The surface this nanobody covers is a patch of beta strands and adjoining loops, with hydrophobic side chains set among charged ones. It belongs to the target, a DUF6894 domain-containing protein from Alphaproteobacteria, and the sequence here may be just one domain of it.

Target sequence: MGRFYFHVRAGDEITLDEEGTELPDLSAAEDEAVLAARELLAEAIKSGTPEVSEVLVIADEVGRPLSTVPLETVLPRFLKK

Starting nanobody: QVQLVESGGGLVQPGGSLRLSCVASGFTSSGGTILAMGWFRQAPGKEREGLSLINTFNDPVTSYSDSVKGRFTISRDNAKNTVYLQMNSLKPEDTAVYYCVAHFISKDDFEQYWGQGTQVTVSS

Predicted starting complex, target first:
């Protein structure tokens, strides 16, 4: 078990997750990041945002970056050109 | 370009104390944010050893290696992007080059930046 933080990087802007989520391991955190990325994509579509350049960064409690999930990687392949 | 500059090293007797400082600069021009800062050290003939990290949150979380826990204290001044390492009860085994480290998120990637290091020598 560990506490994982899911920060959002959008170009030069970063939105920090200060709450964190308790999860079994990094693999579980990566699965959770994919779900979060899909939710961010849905919000971008609803607000009419034309581009998806955001990246989720998974970090531990002390701020050590562990992995990344670019939002573009969670799109179904048939939607990518 | 991100730069980390350490200061405060020197020669000290066993049982003494030193306070290291590290100032981070250039990260805003690189378009990113520091998640955590901290310290590593490397003694001659040994691998680098992580000592302590502190995150940049308002209620910060710290970590310490077992080798320094209880003797070293990390703190930071977010307004100046400065991290400090208070080293007490120093032992000859603490002799090393001490490096400031930053975990950084930018448009390019998440990266670990290092300072040039400051020498700490504990000797009678």
């Amino acid at each position: 078990m560990g506490r994982f933080y899911f920060h959002v990087r959008a170009g030069d802007e970063i939105t920090l997750d200060e709450e964190g989520t308790e999860l079994p391991d990094l693999s579980a955190a990566e699965d959770e990041a994919v779900l979060a990325a899909r939710e961010l994509l849905a919000e971008a579509i609803k607000s009419g945002t034309p581009e998806v350049s955001e990246v989720l960064v998974i970090a531990d409690e002390v701020g050590r970056p562990l992995s990344t999930v670019p939002l573009e990687t969670v799109l179904p392949r048939f939607l990518k050109k | 370009q991100v730069q980390l500059v350490e200061s405060g090293g020197g020669l000290v007797q066993p049982g003494g104390s030193l306070r290291l400082s590290c100032v981070a600069s250039g990260f805003t021009s690189s378009g990113g944010t520091i998640l955590a800062m901290g310290w590593f050290r490397q003694a001659p003939g040994k691998e680098r050893e992580g000592l302590s990290l502190i995150n940049t949150f308002n209620d910060p979380v710290t970590s310490y290696s077992d080798s320094v826990k209880g003797r070293f204290t990390i703190s930071r001044d977010n307004a100046k992007n400065t991290v400090y390492l208070q080293m007490n009860s120093l032992k000859p085994e603490d002799t090393a080059v001490y490096y400031c480290v930053a975990h950084f998120i930018s448009k390019d990637d998440f990266e670990q930046y290092w300072g040039q290091g400051t020498q700490v020598t504990v000797s009678s």

The target's strands contribute Tyr5, His7, Arg9, Ile14, Val55, Val57, Leu66 to Thr68 and Pro70, while its loops add Asp12, Leu16, Glu18 and Glu61 to Pro65. Each variant is built on the best design so far, called the reference, and compared with it. All structures and binding effects are computed, not measured, so they may be mistaken.

## Variant 1: K107G

Q: If the starting nanobody acquires K107G, which direction would binding move?

A: Sharply upward, the prediction says. The starting design cannot be placed reliably on the target, whereas this variant can, with Gly107 in CDR3 lightly touching target Arg9 and Val55. Removing a long, positive side chain near an arginine plausibly relieves crowding or repulsion. This becomes the reference.

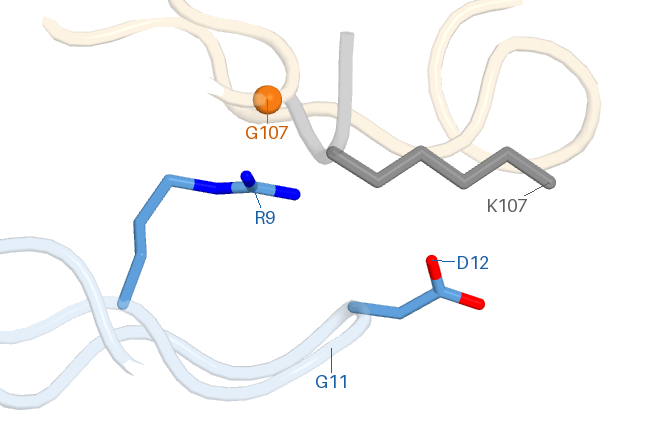
K107G near target Arg9, Gly11 and Asp12, with the old side chain in gray, the new residue in orange and target residues in blue. Only one of the repeated predictions is pictured each time, with dashes for its possible hydrogen bonds; some don't hold up in repeat predictions, and the text doesn't count them.

## Variant 2: F57G, V61R, F110M

Q: Do F57G, V61R and F110M do anything to binding at all?

A: Yes, they are predicted to strengthen it. Binder Val61 rests against target Glu61; Arg61 keeps that contact, packs against target Tyr5, and hydrogen-bonds to both Tyr5 and the Glu61 backbone. Binder Gly57 gives up phenylalanine's packing against target Tyr5, His7, Leu16 and Glu18, while binder Met110 covers target Pro65 to Thr68 as Phe110 does.

Elsewhere, binder Thr33 and Asn58 gain hydrogen bonds to target Arg9 and Glu18, respectively. Binder Asn55 trades its bond to the target's Glu61 backbone for a backbone-to-backbone bond with Val62. Losing the ring may let CDR2 settle differently, but no single mutation can take the credit. All three carry forward.

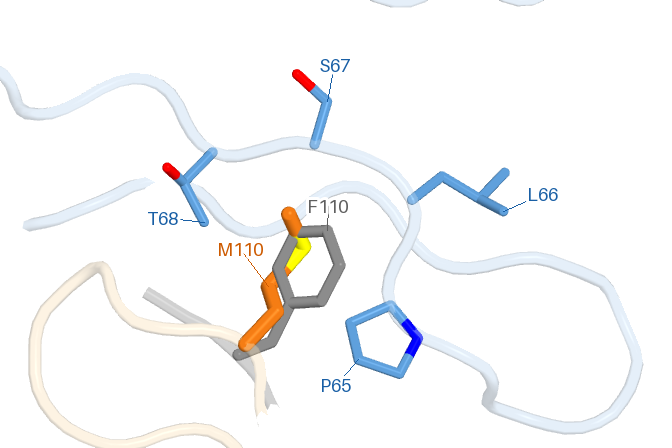
F110M beside target Pro65, Leu66, Ser67 and Thr68.

## Variant 3: T33M, L35N, H103L, M110N

Q: Should the variant with T33M, L35N, H103L and M110N bind worse than the reference?

A: Yes, it is predicted to be far worse, and it has no reliable placement. Binder Met33 cannot reproduce threonine's hydrogen bond to target Arg9. Polar asparagines replace binder Leu35 and Met110, which both lie against target Pro65, as does the outgoing His103. Any of these changes could contribute.

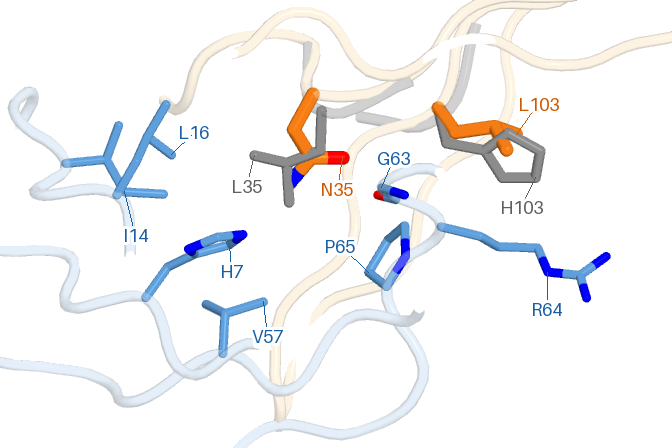
L35N and H103L laid onto the reference's pose, near target His7, Arg64 and Pro65.

## Variant 4: T33I, L35F, R61S, H103N

Q: Suppose the reference acquires T33I, L35F, R61S and H103N. Where would binding go?

A: Steeply downward in the prediction, with no dependable binding arrangement. Binder Ile33 lacks a hydroxyl for target Arg9, and binder Ser61 is probably too short to span target Tyr5 and Glu61. The other two mutations may disturb packing around target Pro65, though the effects cannot be separated.

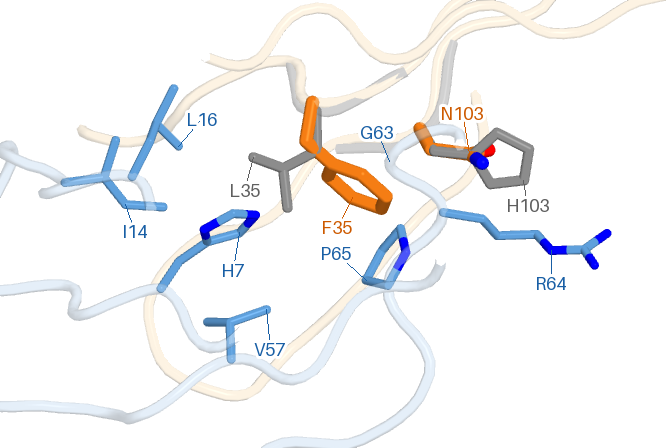
L35F and H103N laid onto the reference's pose, near target His7, Arg64 and Pro65.

## Variant 5: G31N

Q: Does G31N do anything to binding?

A: Not really; it is predicted to be neutral. Binder Gly31's backbone hydrogen bond to target Arg9 fades to a glancing contact, but the backbone of binder Ser29 picks one up, which may compensate. The reference keeps glycine.

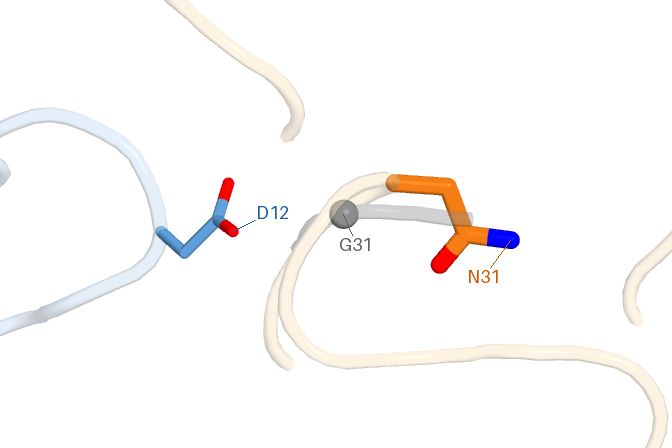
G31N near target Asp12.

## Variant 6: L35I

Q: Would the L35I variant bind worse than the reference?

A: Yes, much worse, as modelled. Binder Leu35, in CDR1, nestles against target His7 and Pro65, and with isoleucine no convincing complex emerges. The two side chains have the same size and similar hydrophobicity, so shape is the likely issue: isoleucine branches closer to the backbone.

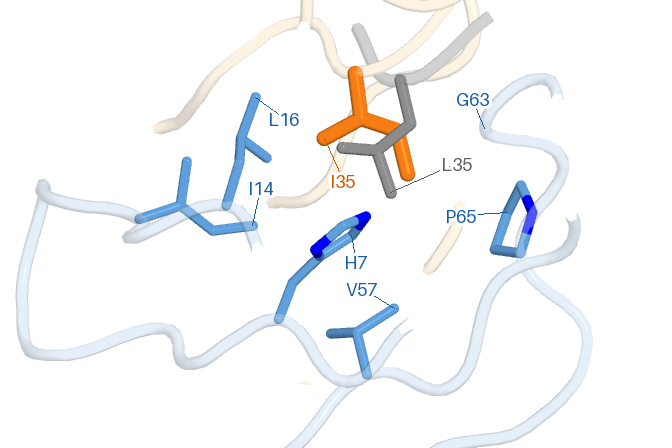
L35I among target His7, Ile14, Leu16, Val57 and Pro65.

## Variant 7: L35V, L53V, I54L

Q: With L35V, L53V and I54L added, which way would binding move?

A: Far downward, by prediction, and the placement becomes uncertain. In the reference, binder Leu53 presses against target Val62, which binder Ile54 only grazes. Valine branches early like isoleucine, making L35V a suspect, though the CDR2 mutations could also matter.

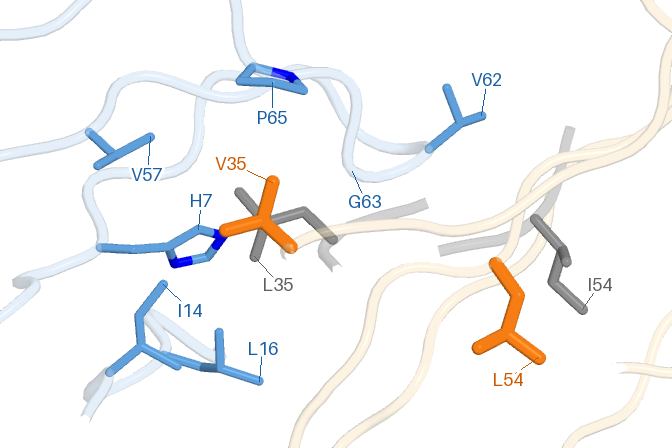
L35V and I54L near target His7, Val62 and Pro65.

## Variant 8: T33S, D59K, H103Y

Q: Do T33S, D59K and H103Y change binding at all?

A: Yes, they strengthen predicted binding. Binder Ser33 keeps the hydrogen bond to target Arg9 while losing threonine's packing against Ile14. Binder Tyr103 lies on target Arg64 and Pro65 as histidine does, but with a larger ring.

Binder residue 59 only brushes target Glu18 before and after, yet its switch from negative to positive may suit that acidic neighbor. Binder Arg61 also gains a salt bridge to Glu18. The gain belongs to the three mutations as a set, and all join the reference.

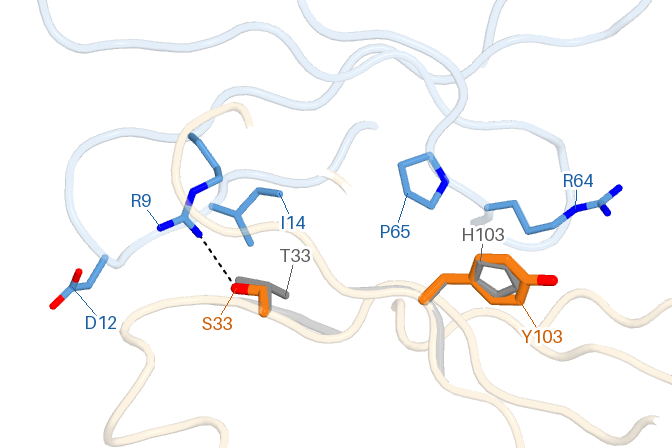
H103Y and T33S with target Arg9, Ile14, Arg64 and Pro65.

## Variant 9: G32Q, G57D, S106F

Q: Should a variant carrying G32Q, G57D and S106F bind worse than the reference?

A: Yes, computed binding is far worse, with no trustworthy pose. In the reference, binder Gly32 and Ser106 skim target Arg9, and binder Gly57 sits close to target Leu16 and Glu18. An aspartate there might repel Glu18 or restrict a turn that needs glycine, but G57D is not tested alone.

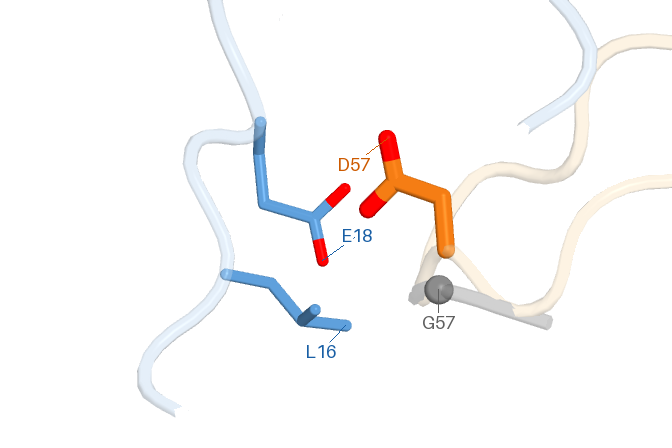
G57D laid onto the reference's pose, beside target Leu16 and Glu18.

## Variant 10: A36G, R61T, I105V

Q: If the reference takes on A36G, R61T and I105V, where would binding head?

A: A long way down, according to the prediction. Binder Thr61 still touches target Glu61 but loses arginine's hydrogen bond to that backbone, its packing against Tyr5 and its salt bridge to Glu18. Binder Gly36 loosens alanine's contact with target Gly63, and binder Val105 stays on target Arg9 while exchanging Val57 for Pro65.

Binder Asn55 also swaps its backbone pairing with target Val62 for a bond to the Glu61 backbone. Together these changes suggest a poorer fit around the target loop, and none is kept.

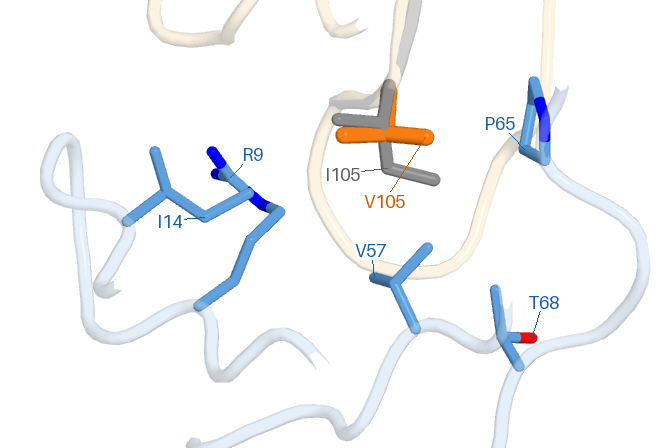
I105V among target Arg9, Val57 and Pro65.

## Variant 11: A36S, F104A, I105V, S106R

Q: Do A36S, F104A, I105V and S106R have any effect on binding?

A: Yes, they are expected to strengthen it. Binder Ser36 keeps alanine's contact with target Gly63, adds Arg64 and hydrogen-bonds to the Val62 backbone. Binder Val105 retains target Arg9 and Val57 and adds Pro65, so I105V can belong to an improved design too. Binder residues 104 and 106 remain on the fringe, by target Pro65 and Arg9.

Elsewhere, binder Ser33 gains packing against target Ile14, while binder Arg61 loses its salt bridge. The new hydrogen bond is an appealing explanation, though unproven. All four mutations enter the reference.

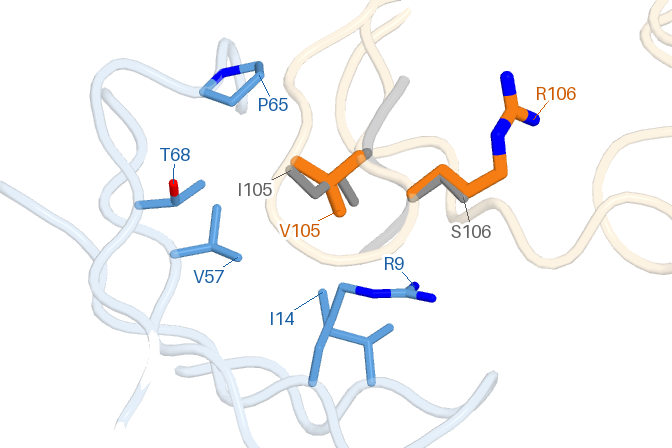
I105V and S106R near target Arg9, Val57 and Pro65.

## Variant 12: G32Y

Q: Is the G32Y variant likely to bind worse than the reference?

A: No, it is predicted to bind about the same. Binder Tyr32, like glycine, makes only slight contact with target Arg9, so the ring apparently finds room but little to hold. The reference is unchanged.

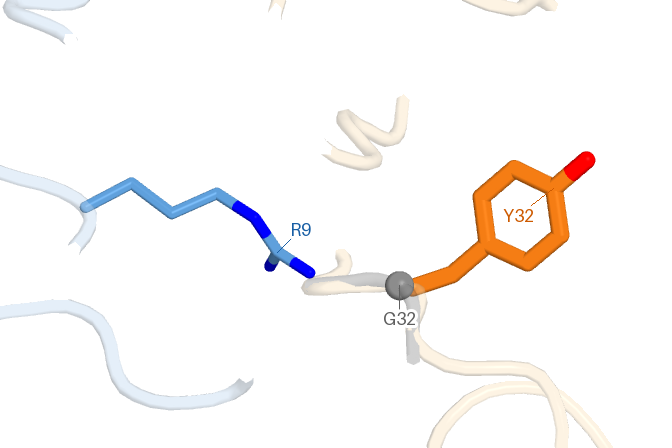
G32Y near target Arg9.

## Variant 13: L35N, N55S, D108I

Q: Were the reference to acquire L35N, N55S and D108I, how would binding move?

A: Strongly downward, as computed. Binder Asn35 touches target Pro65 in place of leucine's contact with His7. Binder Ser55 stays against target Val62 but loses the backbone-to-backbone hydrogen bond. Binder Ile108 preserves aspartate's packing against target Val55 and Pro70 and its backbone bond to Thr68, so suspicion falls more on the first two mutations.

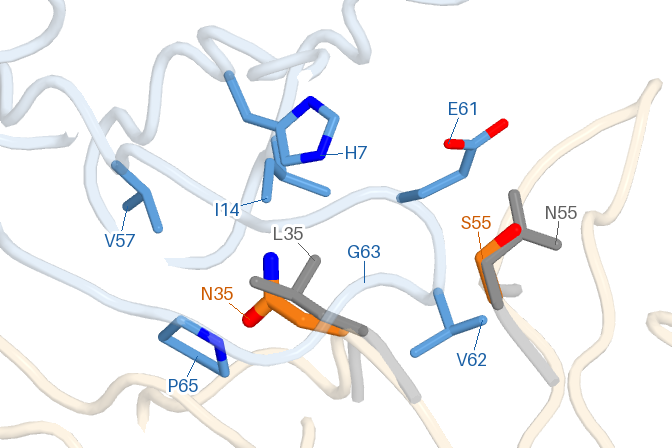
L35N and N55S with target His7, Val62 and Pro65.

## Variant 14: N58R

Q: Does N58R make any difference to binding?

A: Not really; the modelled effect is neutral. Binder Arg58 keeps the backbone hydrogen bond to target Glu18 and adds packing against it, without a salt bridge. A bond made through the backbone may depend little on the side chain. Asn58 stays.

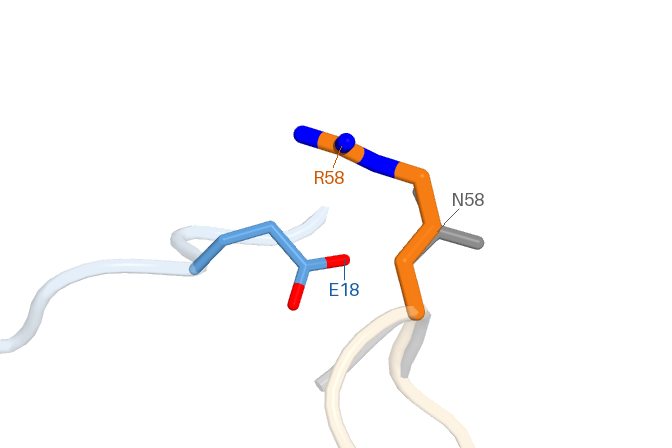
N58R beside target Glu18.

## Variant 15: S36M, I54Q, K59R, R106Y

Q: Should the variant combining S36M, I54Q, K59R and R106Y bind worse than the reference?

A: Yes, far worse in the prediction, which finds no reliable pose. Binder Ile54, Lys59 and Arg106 have only marginal contacts in the reference, whereas Ser36 fits against target Val62 to Arg64. Methionine lacks serine's hydroxyl and may crowd that loop, making it a plausible but unconfirmed cause.

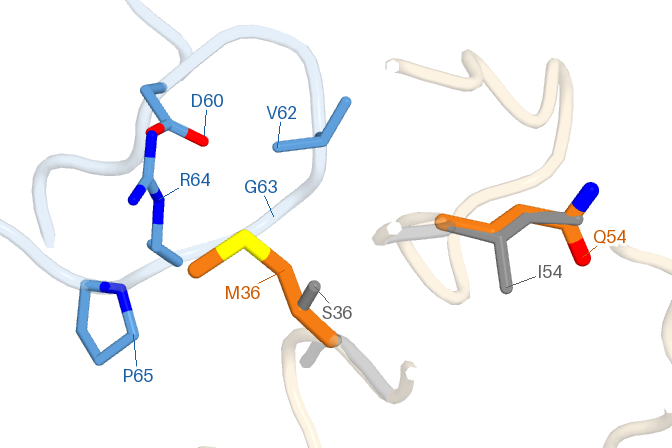
S36M and I54Q laid onto the reference's pose, near target Val62, Gly63 and Arg64.

## Variant 16: R106L

Q: If the reference picks up R106L, which direction would binding move?

A: Probably nowhere; the prediction stays flat. Either side chain merely grazes target Arg9, suggesting that charge at binder position 106 matters little. The reference retains arginine.

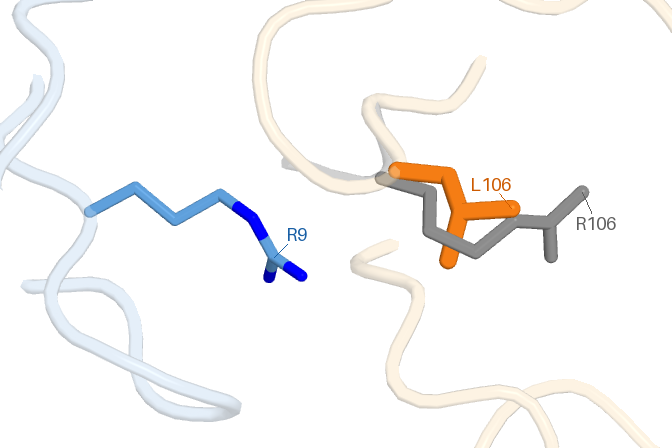
R106L near target Arg9.

## Variant 17: S36R

Q: Does S36R do anything to binding at all?

A: Yes, it greatly weakens predicted binding, leaving no credible placement. Binder Ser36 packs against target Gly63 and Arg64 and bonds to the Val62 backbone. Arginine is probably too bulky there, which also fits the result with methionine, and it may repel target Arg64. Serine stays.

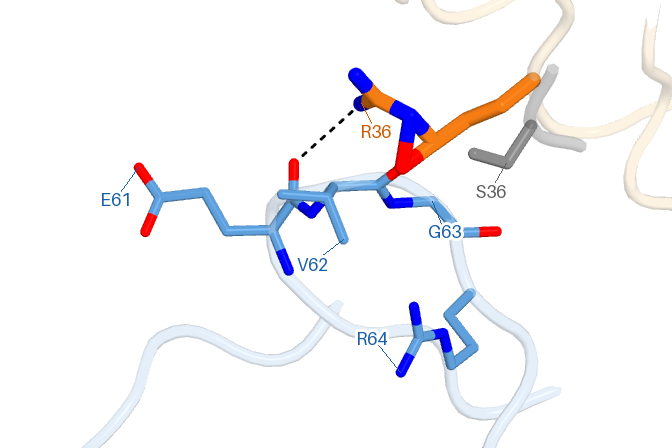
S36R beside target Glu61, Val62, Gly63 and Arg64.

## The resulting design

Variant 11 is the best overall and is predicted to bind far better than the start, with a confidently modelled interface. It carries T33S, A36S, F57G, D59K, V61R, H103Y, F104A, I105V, S106R, K107G and F110M.

Final sequence: QVQLVESGGGLVQPGGSLRLSCVASGFTSSGGSILSMGWFRQAPGKEREGLSLINTGNKPRTSYSDSVKGRFTISRDNAKNTVYLQMNSLKPEDTAVYYCVAYAVRGDDMEQYWGQGTQVTVSS

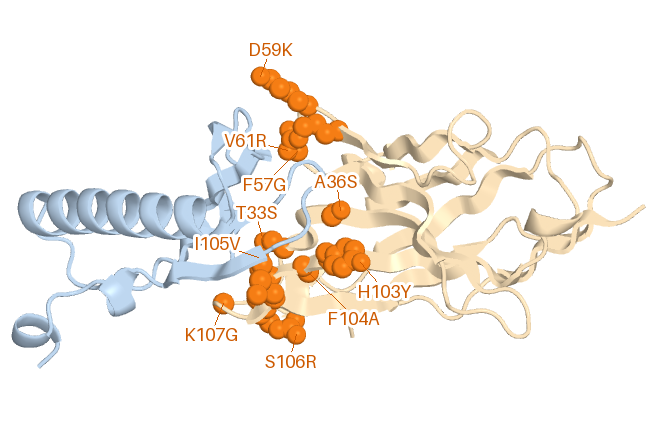
The whole final complex, with the target in pale blue, the binder in pale orange and side chains that differ from the start as orange spheres.

## What this target wants

The predictions favor a close fit around the target's Glu61 to Pro65 loop and the neighboring strands. Single mutations give the clearest guidance for the binder: leucine at 35 against target His7, a small residue such as serine at 36 against the loop, and glycine rather than lysine at 107 beside target Arg9.

Grouped mutations and modelled contacts suggest the rest. In CDR2, the favored binder has a long Arg61 reaching target Tyr5 and Glu61, Leu53 and Asn55 holding target Val62, and a backbone bond from Asn58 to target Glu18, flanked by Gly57 and Lys59. In CDR1, a small hydroxyl side chain at 33 bonds to target Arg9. In CDR3, Tyr103, Val105 and Met110 supply aromatic and hydrophobic packing around target Pro65, while the backbone of Asp108 bonds to target Thr68.

The predictions argue against replacing binder Leu35, even with isoleucine, or adding bulk at 36. Less directly, they discourage shortening Arg61 or disturbing Asn55's backbone pairing. Binder positions 31, 32, 58 and 106 tolerate the single mutations tried, but gain no predicted affinity from them.